# Side chains along a strand pairing with UreH

An exposed β-strand offers hydrogen bonds to any backbone that can line up with it, but a binder must also accommodate the side chains around that strand. At this site on the urease accessory protein UreH from Sulfolobaceae, nonpolar leucine, valine, isoleucine and phenylalanine sit among lysine, arginine and acidic residues. The chemical problem was to cover the nonpolar surface without cutting those charges off from water or a polar partner.

Target sequence: MKALLKVENSLIERTGSLNALFLGDTLMIVNPSEVLAHEDEIKISITSNGIITDQAFTKILSNSNVRITYEIKGNFLFIPHPILFYNNARAKIDTTFIVNQKAKIIEAYALGREGHGEKFEKGKIKAITKIYSSDGELLVFDVLRIEDKSYMKTVGSSGLITTYEIDGKEINIEKIPVNSEDVEEEWLKVR

Starting minibinder sequence: MEYEIIRLVDEKGESIDVKKRKDSPIKLKKGVFVILNGKKYRVEFIGSAFFLKEDVIDLDDLLNL

The predicted pose of the binder on its target:
């Protein structure tokens, strides 16, 4: 599947299975299957002065090689549900934020379904997040690279929640390592 | 090959050096937050070098650039 979702103000441009719903000041990204698999590629570009979220966890299946691209601009709260990586998942996630004045951003990753007895033992994940000010200055460059069990020595846990709070040039970044089965509960606390 | 050497300082004031090619699409300057696999740093300074110290992390390799 190849999908494009572009939202600028109230205008929606899309191809493929992704959609957007406006619920008051909230923009909800919809992937009806909640799954990315095979060689799926999605690109999401949003200009917003409100809340951006999605309907549920995005599940990246075993033996996949998926690509996700986010480009988010404006003054926003970005709180998508966690991304769950199955064992043997392969994913590249490229995220760019351009913050006009202020934003709050939550990124949540869960490795394996440990509550269901699945551990993430093999796979390859590369997540790159760049945050720019509106004048084009890079403020944050965040690299997460996981290959097989490498997260045990680097992150120290099978789940990671990152919060970025941007107010002009004032930046607060928090990294919250948790077990994958606890990622949703922690995400609910910090959102 | 021409490289930039970037000193990253963590929250405790401890530092590491990393490198990138000068022509890399990664553009860093003093004050940028750099997070590597969950560990937070800030760019303290950037220098140029034509030869490299051993065991310096290559940002271009880390990103497969």
């Amino acid at each position: 599947m190849k999908a494009l979702l572009k939202v600028e103000n109230s205008l929606i441009e899309r191809t493929g299975s992704l959609n957007a719903l406006f619920l008051g000041d909230t923009l909800m990204i919809v992937n009806p299957s909640e799954v990315l698999a095979h060689e799926d590629e999605i690109k999401i570009s949003i200009t917003s002065n409100g809340i951006i979220t999605d309907q549920a966890f995005t599940k990246i299946l075993s033996n996949s090689n998926v690509r996700i691209t986010y480009e988010i601009k404006g003054n926003f709260l970005f709180i998508p549900h966690p991304i769950l990586f199955y064992n043997n998942a392969r994913a590249k996630i490229d995220t760019t934020f351009i913050v006009n004045q202020k934003a709050k951003i939550i990124e949540a990753y869960a490795l394996g379904r440990e509550g269901h007895g699945e551990k993430f033992e093999k796979g390859k994940i590369k997540a790159i997040t760049k945050i720019y000010s509106s004048d084009g200055e890079l403020l944050v460059f965040d690299v997460l690279r996981i290959e097989d069990k490498s997260y045990m020595k680097t992150v120290g846990s099978s789940g990671l929640i990152t919060t970025y709070e941007i107010d002009g040039k004032e930046i607060n970044i928090e990294k919250i390592p948790v077990n994958s089965e606890d990622v949703e509960e922690e995400w609910l606390k910090v959102r | 090959m021409e490289y930039e050497i970037i000193r990253l300082v963590d929250e405790k004031g401890e530092s590491i050096d990393v490198k990138k090619r000068k022509d890399s699409p990664i553009k860093l300057k003093k004050g940028v937050f750099v997070i590597l696999n969950g560990k937070k740093y800030r760019v303290e300074f950037i220098g140029s070098a034509f030869f490299l110290k051993e065991d310096v992390i290559d940002l271009d390799d880390l990103l497969n650039l």

All structures and binding outcomes described here were computed, and none was measured.

In the starting model, the third strand of the 65-residue binder paired with the target backbone from Leu139 to Val143, while its C-terminal helix lay near target Lys126 and Arg145. Below, residues numbered up to 65 are the binder's, and higher numbers are the target's. Each mutant was compared with the parent sequence, meaning the best design at that point.

## The pairing strand and its flanks

V32W and N37W placed tryptophans at both ends of the pairing strand. Val32 had rested against target Leu138, while Asn37 had paired with the Val143 backbone, hydrogen-bonded to the Arg145 backbone and touched Thr154. Predicted affinity was greatly diminished versus the parent sequence. The mutant could not be placed reliably on the target. Bulky rings may have obstructed strand pairing, although the two effects could not be separated.

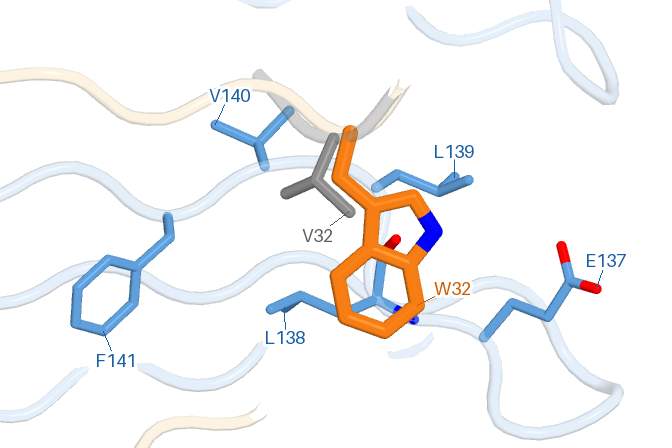
V32W is shown near target Glu137 to Phe141, with the mutant laid onto the parent's pose, the old side chain gray, the new one orange and target residues blue. Dashes in these pictures mark polar contacts in a single prediction; the text counts only contacts that most of the models share.

L36V shortened a strand residue that lay against target Val143. This mutant's predicted engagement with the target faded. Val36 only grazed Val143, suggesting that leucine's extra reach was needed to close the gap between the nonpolar side chains.

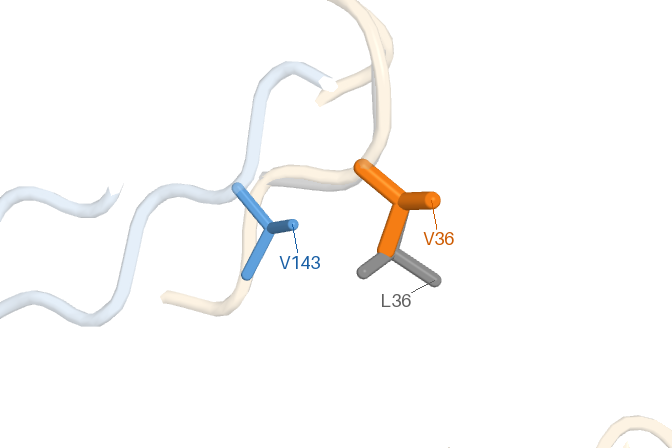
L36V is shown beside target Val143.

K29R and N37L changed the loops flanking the strand, where Lys29 had formed a salt bridge with target Glu137 and Asn37 had bonded to the Val143 and Arg145 backbones. With both applied, binding was predicted to go down sharply, and no dependable complex emerged. Leucine cannot make asparagine's side-chain hydrogen bond, a plausible cause, though K29R may have contributed.

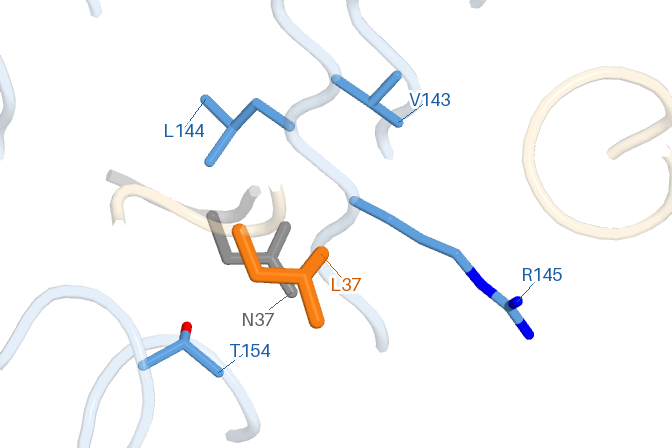
N37L is shown with target Val143, Leu144, Arg145 and Thr154.

K27F and L36F introduced aromatic rings at a loop position that brushed target Leu138 and at the strand position facing Val143. The pair was expected to lower affinity greatly. The binding arrangement became uncertain, leaving no contacts to interpret. Crowding beside the paired strands was one possibility, but either mutation could have been responsible.

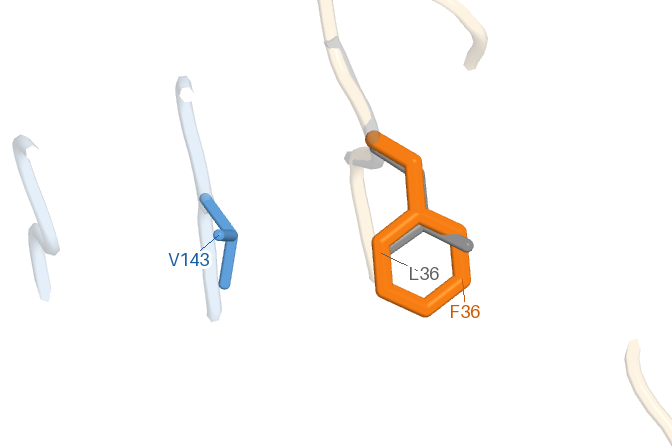
L36F is shown beside target Val143.

V32D and L63K put charges at nonpolar contacts. Val32 had covered target Leu138, and Leu63 in the helix had met Ile128, Phe141 and Val143 while its backbone bonded to Lys126. Computed affinity fell far below that of the parent sequence, and the model gave no trustworthy placement. Aspartate may have been costly to bury against leucine, and lysine may have been repelled by the target's nearby basic residues.

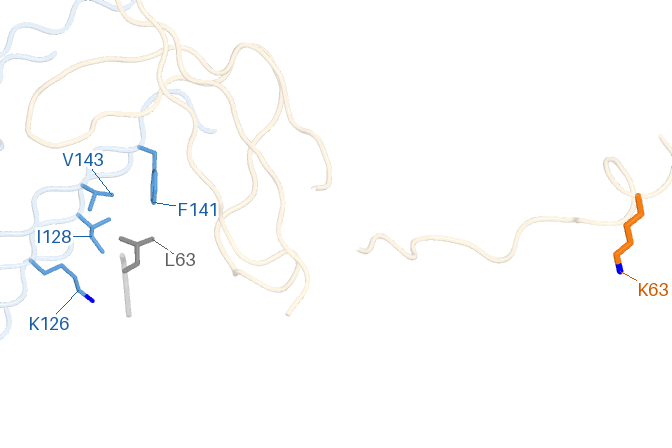
L63K is shown near target Lys126, Ile128, Phe141 and Val143, with the mutant laid onto the parent's pose.

I35L reshaped a strand residue that paired with target Phe141 and Val143 and touched Asp142 and Lys175, while N37G removed the side chain that reached Arg145 and Thr154. The mutant's modelled engagement weakened. Leu35 kept the old contacts and added Ile173, but Gly37 retained only the backbone pairing with Val143. The missing amide and a more flexible loop could have outweighed any gain at position 35.

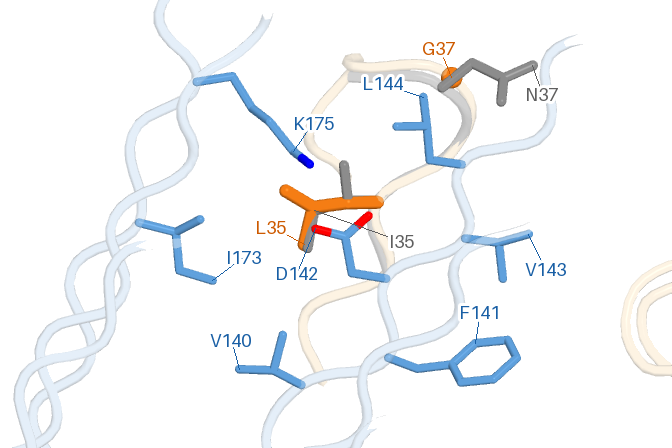
I35L and N37G are shown with target Val140 to Leu144, Ile173 and Lys175.

K27A and V32I altered two neighbours of target Leu138, which Lys27 had skimmed and Val32 had pressed against. When both were applied, predicted binding went down. Ala27 still skimmed Leu138 and Ile32 still lay against it, so the contacts did not explain the loss. The starting design remained the parent sequence.

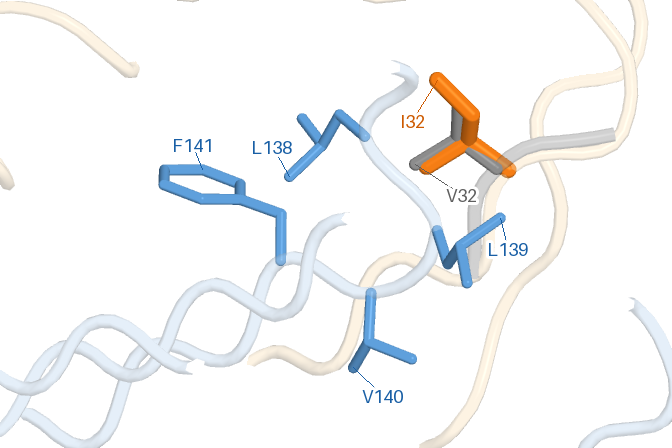
V32I is shown with target Leu138, Leu139, Val140 and Phe141.

## The C-terminus and the loops

L65F changed the binder's terminal residue, which had made no consistent contact with the target. The mutation was expected to raise affinity and was carried into the parent sequence. Phe65 lay against target Lys124, Lys126 and Arg145, and its backbone hydrogen-bonded to Lys92 and Lys126. Lysine and arginine carry their charges on long hydrocarbon stems, which probably gave the ring a surface to settle on and helped hold the terminus in place.

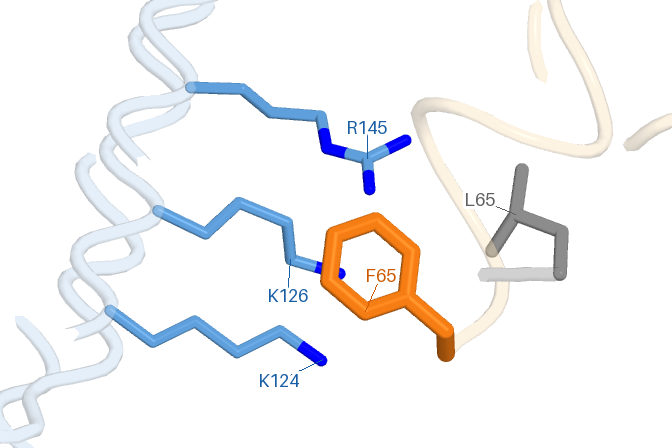
L65F is shown with target Lys124, Lys126 and Arg145, with the previous binder laid onto the new pose.

K29R and N37W replaced the lysine that bridged to target Glu137 and the asparagine that met Val143, Arg145 and Thr154. Predicted affinity was much diminished relative to the new parent sequence. Arg29 kept the salt bridge, and Trp37 kept the hydrogen bonds while adding contact with Arg145. Elsewhere, Phe65 lost its bond to Lys92. These modest changes did not account for so large a drop, although fitting an indole into the loop may have caused strain.

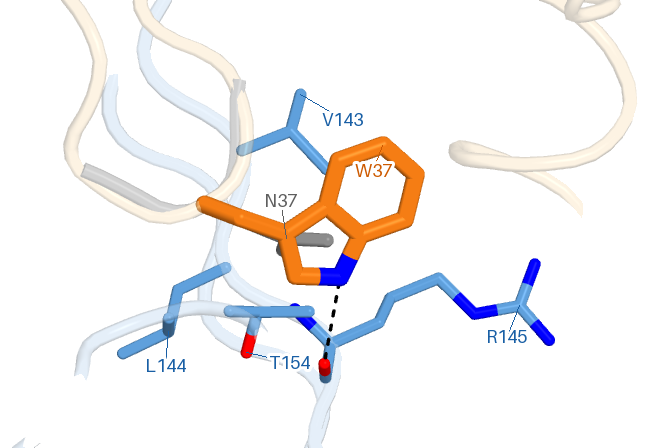
N37W is shown with target Val143, Leu144, Arg145 and Thr154.

I26W enlarged a loop residue that sat against target Lys130 and Phe141. Engagement with the target was predicted to fade. Trp26 touched only Phe141. At the terminus, Phe65 lost its packing with Lys124 and Arg145 and leaned on Lys92, while the Asn64 backbone gained a bond to Lys126. The large ring may have shifted how the binder was seated.

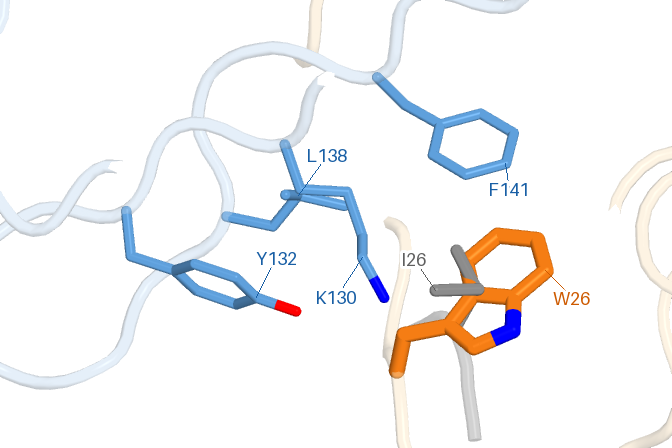
I26W is shown among target Lys130, Tyr132, Leu138 and Phe141.

## The fourth strand, opposite target Ile173

K40A truncated a lysine on the binder's fourth strand that had lain along target Ile173 and hydrogen-bonded to its backbone. With this mutation applied, computed binding went down. Ala40 made no lasting target contact, and Phe65 lost its bond to Lys92. A methyl group was probably too short to span the gap.

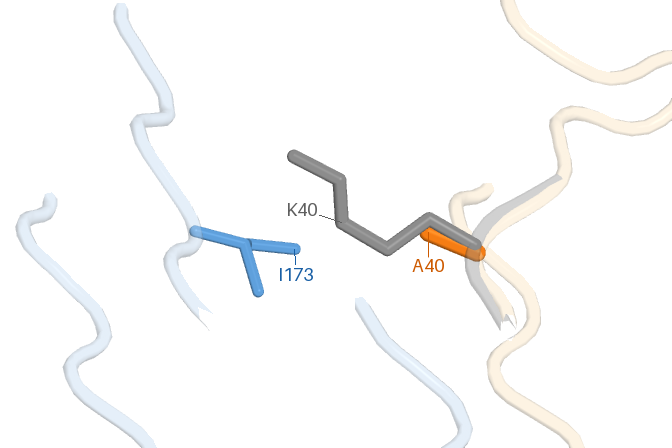
K40A is shown opposite target Ile173.

K40I exchanged the same lysine, with its packing and hydrogen bond at Ile173, for a branched hydrocarbon. It was expected to raise affinity, and it joined L65F in the parent sequence. Ile40 gave up the hydrogen bond but fitted against both Ile173 and Lys175. Isoleucine suits β-strands and has less flexibility to lose on binding, so its nonpolar contact was plausibly worth more than lysine's polar one.

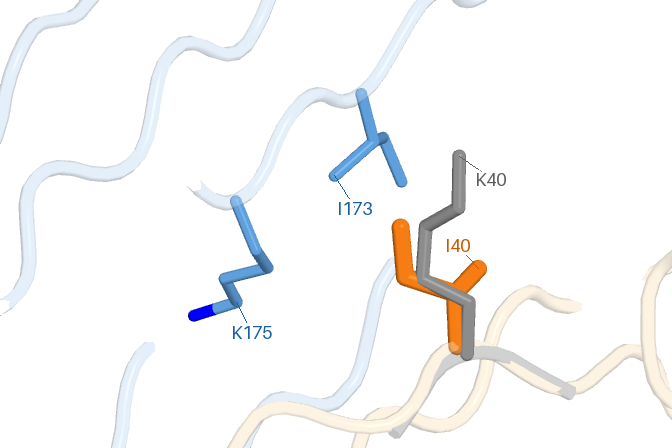
K40I is shown with target Ile173 and Lys175.

I40Q put a polar amide where isoleucine had met target Ile173 and Lys175. Modelled affinity was diminished versus the parent sequence. Gln40 made only glancing contact with Ile173. Taken with the alanine and lysine results, this suggested that the position needed nonpolar bulk as well as reach.

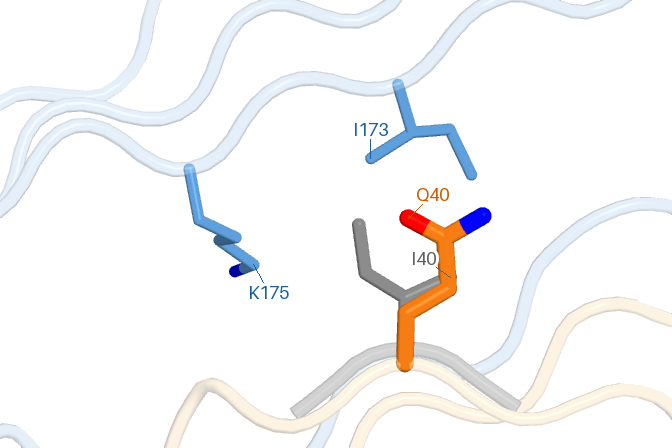
I40Q is shown with target Ile173 and Lys175.

## The rim, the helix and the central strand

K27V replaced the loop lysine at the fringe of target Leu138. The mutant's predicted engagement remained about steady, and the parent sequence was kept. Val27 was just as marginal a contact, consistent with a position that contributed little to the interface.

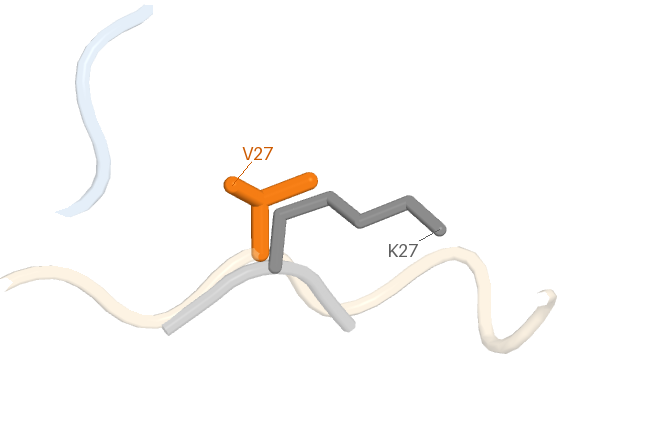
K27V is shown with no target residue close enough to be drawn.

F51S changed a loop residue with no persistent target contact, and L62W enlarged a helix residue that by then only brushed target Lys126, Val143 and Arg145. With both applied, binding was predicted to go up, and both entered the parent sequence. Trp62 settled against Val143 and Arg145, while Ser51 stayed off the interface. Asn37 also gained packing with Arg145, and Phe65 with Ile146. The broad indole may have filled space that leucine left open, but neither mutation was tested alone.

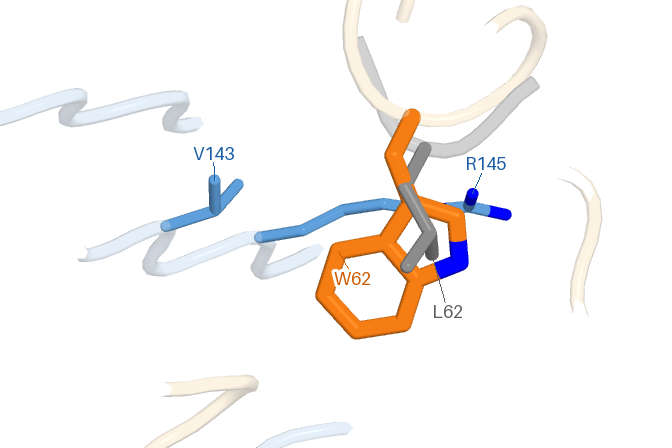
L62W is shown with target Val143 and Arg145.

I35V trimmed the strand residue that paired with target Phe141 and Val143 and touched Asp142 and Lys175. It was expected to leave affinity essentially intact and was not carried forward. Val35 lost the Lys175 contact but preserved the others, suggesting that backbone pairing mattered more here than the extra carbon.

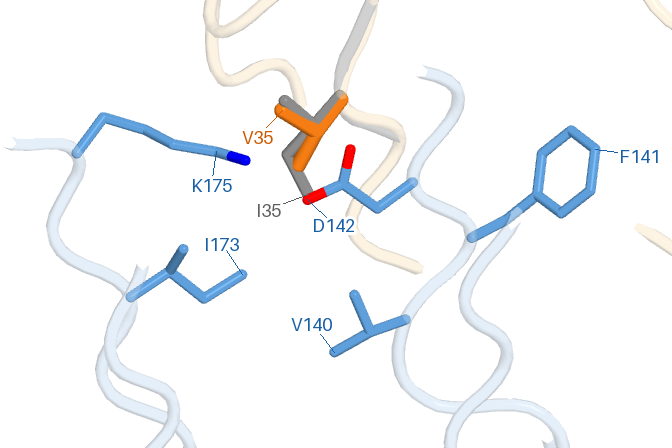
I35V is shown with target Val140, Phe141, Asp142, Ile173 and Lys175.

F33I and F65E removed two aromatic rings. Phe33 had paired with target Leu139 and Phe141 and covered Val140, Ile171 and Ile173, while Phe65 had lain against Lys124, Lys126 and Arg145 to Glu147. Predicted affinity dropped below that of the parent sequence. Ile33 kept the same partners, whereas Glu65 traded the ring's packing for a salt bridge with Arg145 and a backbone bond to Lys92. Elsewhere, Asn37 lost its packing with Arg145, Ile35 reached Ile173, and the Trp62 backbone bonded to Lys126. The new polar contacts probably did not repay the lost packing, though a poorer fit at position 33 was also possible.

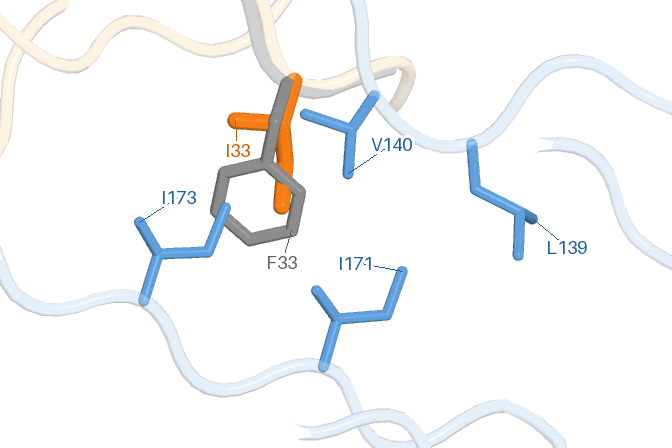
F33I is shown with target Leu139, Val140, Ile171 and Ile173.

L63E placed an acid in the helix, where leucine had touched target Phe141 and bonded through its backbone to Lys126. Computed engagement held roughly steady, and the parent sequence kept leucine. Glu63 preserved the backbone bond and rested on Ile128 instead, while Ile35 gained contact with Ile173. The basic surroundings may have made a negative charge tolerable.

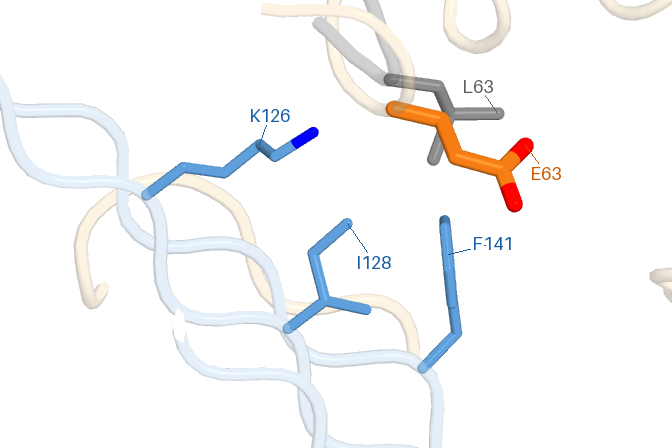
L63E is shown with target Lys126, Ile128 and Phe141.

## The interface as a whole

The best design carried K40I, F51S, L62W and L65F. Its interface was modelled with confidence, and its predicted binding was far better than that of the start.

Final sequence: MEYEIIRLVDEKGESIDVKKRKDSPIKLKKGVFVILNGKIYRVEFIGSAFSLKEDVIDLDDWLNF

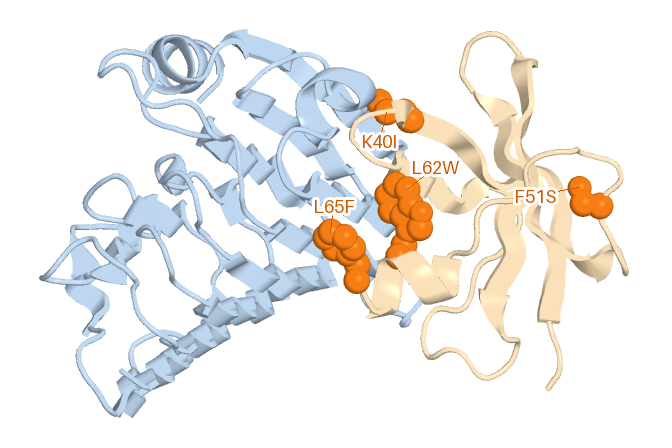
The whole final complex is shown with the target pale blue, the binder pale orange and the side chains that differ from the start as orange spheres.

The predictions favored a binder that paired its backbone with target Leu139, Phe141 and Val143 through positions 33, 35 and 37. Phenylalanine at 33 covered a nonpolar patch, and either isoleucine or valine served at 35. Asparagine at 37 added a side-chain bond to the Arg145 backbone. Every mutant that replaced it fared worse, although each carried a second mutation, and the same was true of Val32. Medium-sized aliphatic residues were preferred nearby, with isoleucine over tryptophan at 26 and leucine over valine at 36.

Around that strand, the predictions favored nonpolar packing even against charged target residues: isoleucine at 40 against Ile173 and Lys175, phenylalanine at 65 against Lys124, Lys126 and Arg145, and tryptophan at 62, tested only with F51S, over Val143 and Arg145. Position 27 tolerated valine and position 63 tolerated glutamate. The changes to avoid were small or polar residues at 40, added aromatic bulk on the pairing strand or its flanking loops, and the combinations of V32D with L63K and F33I with F65E.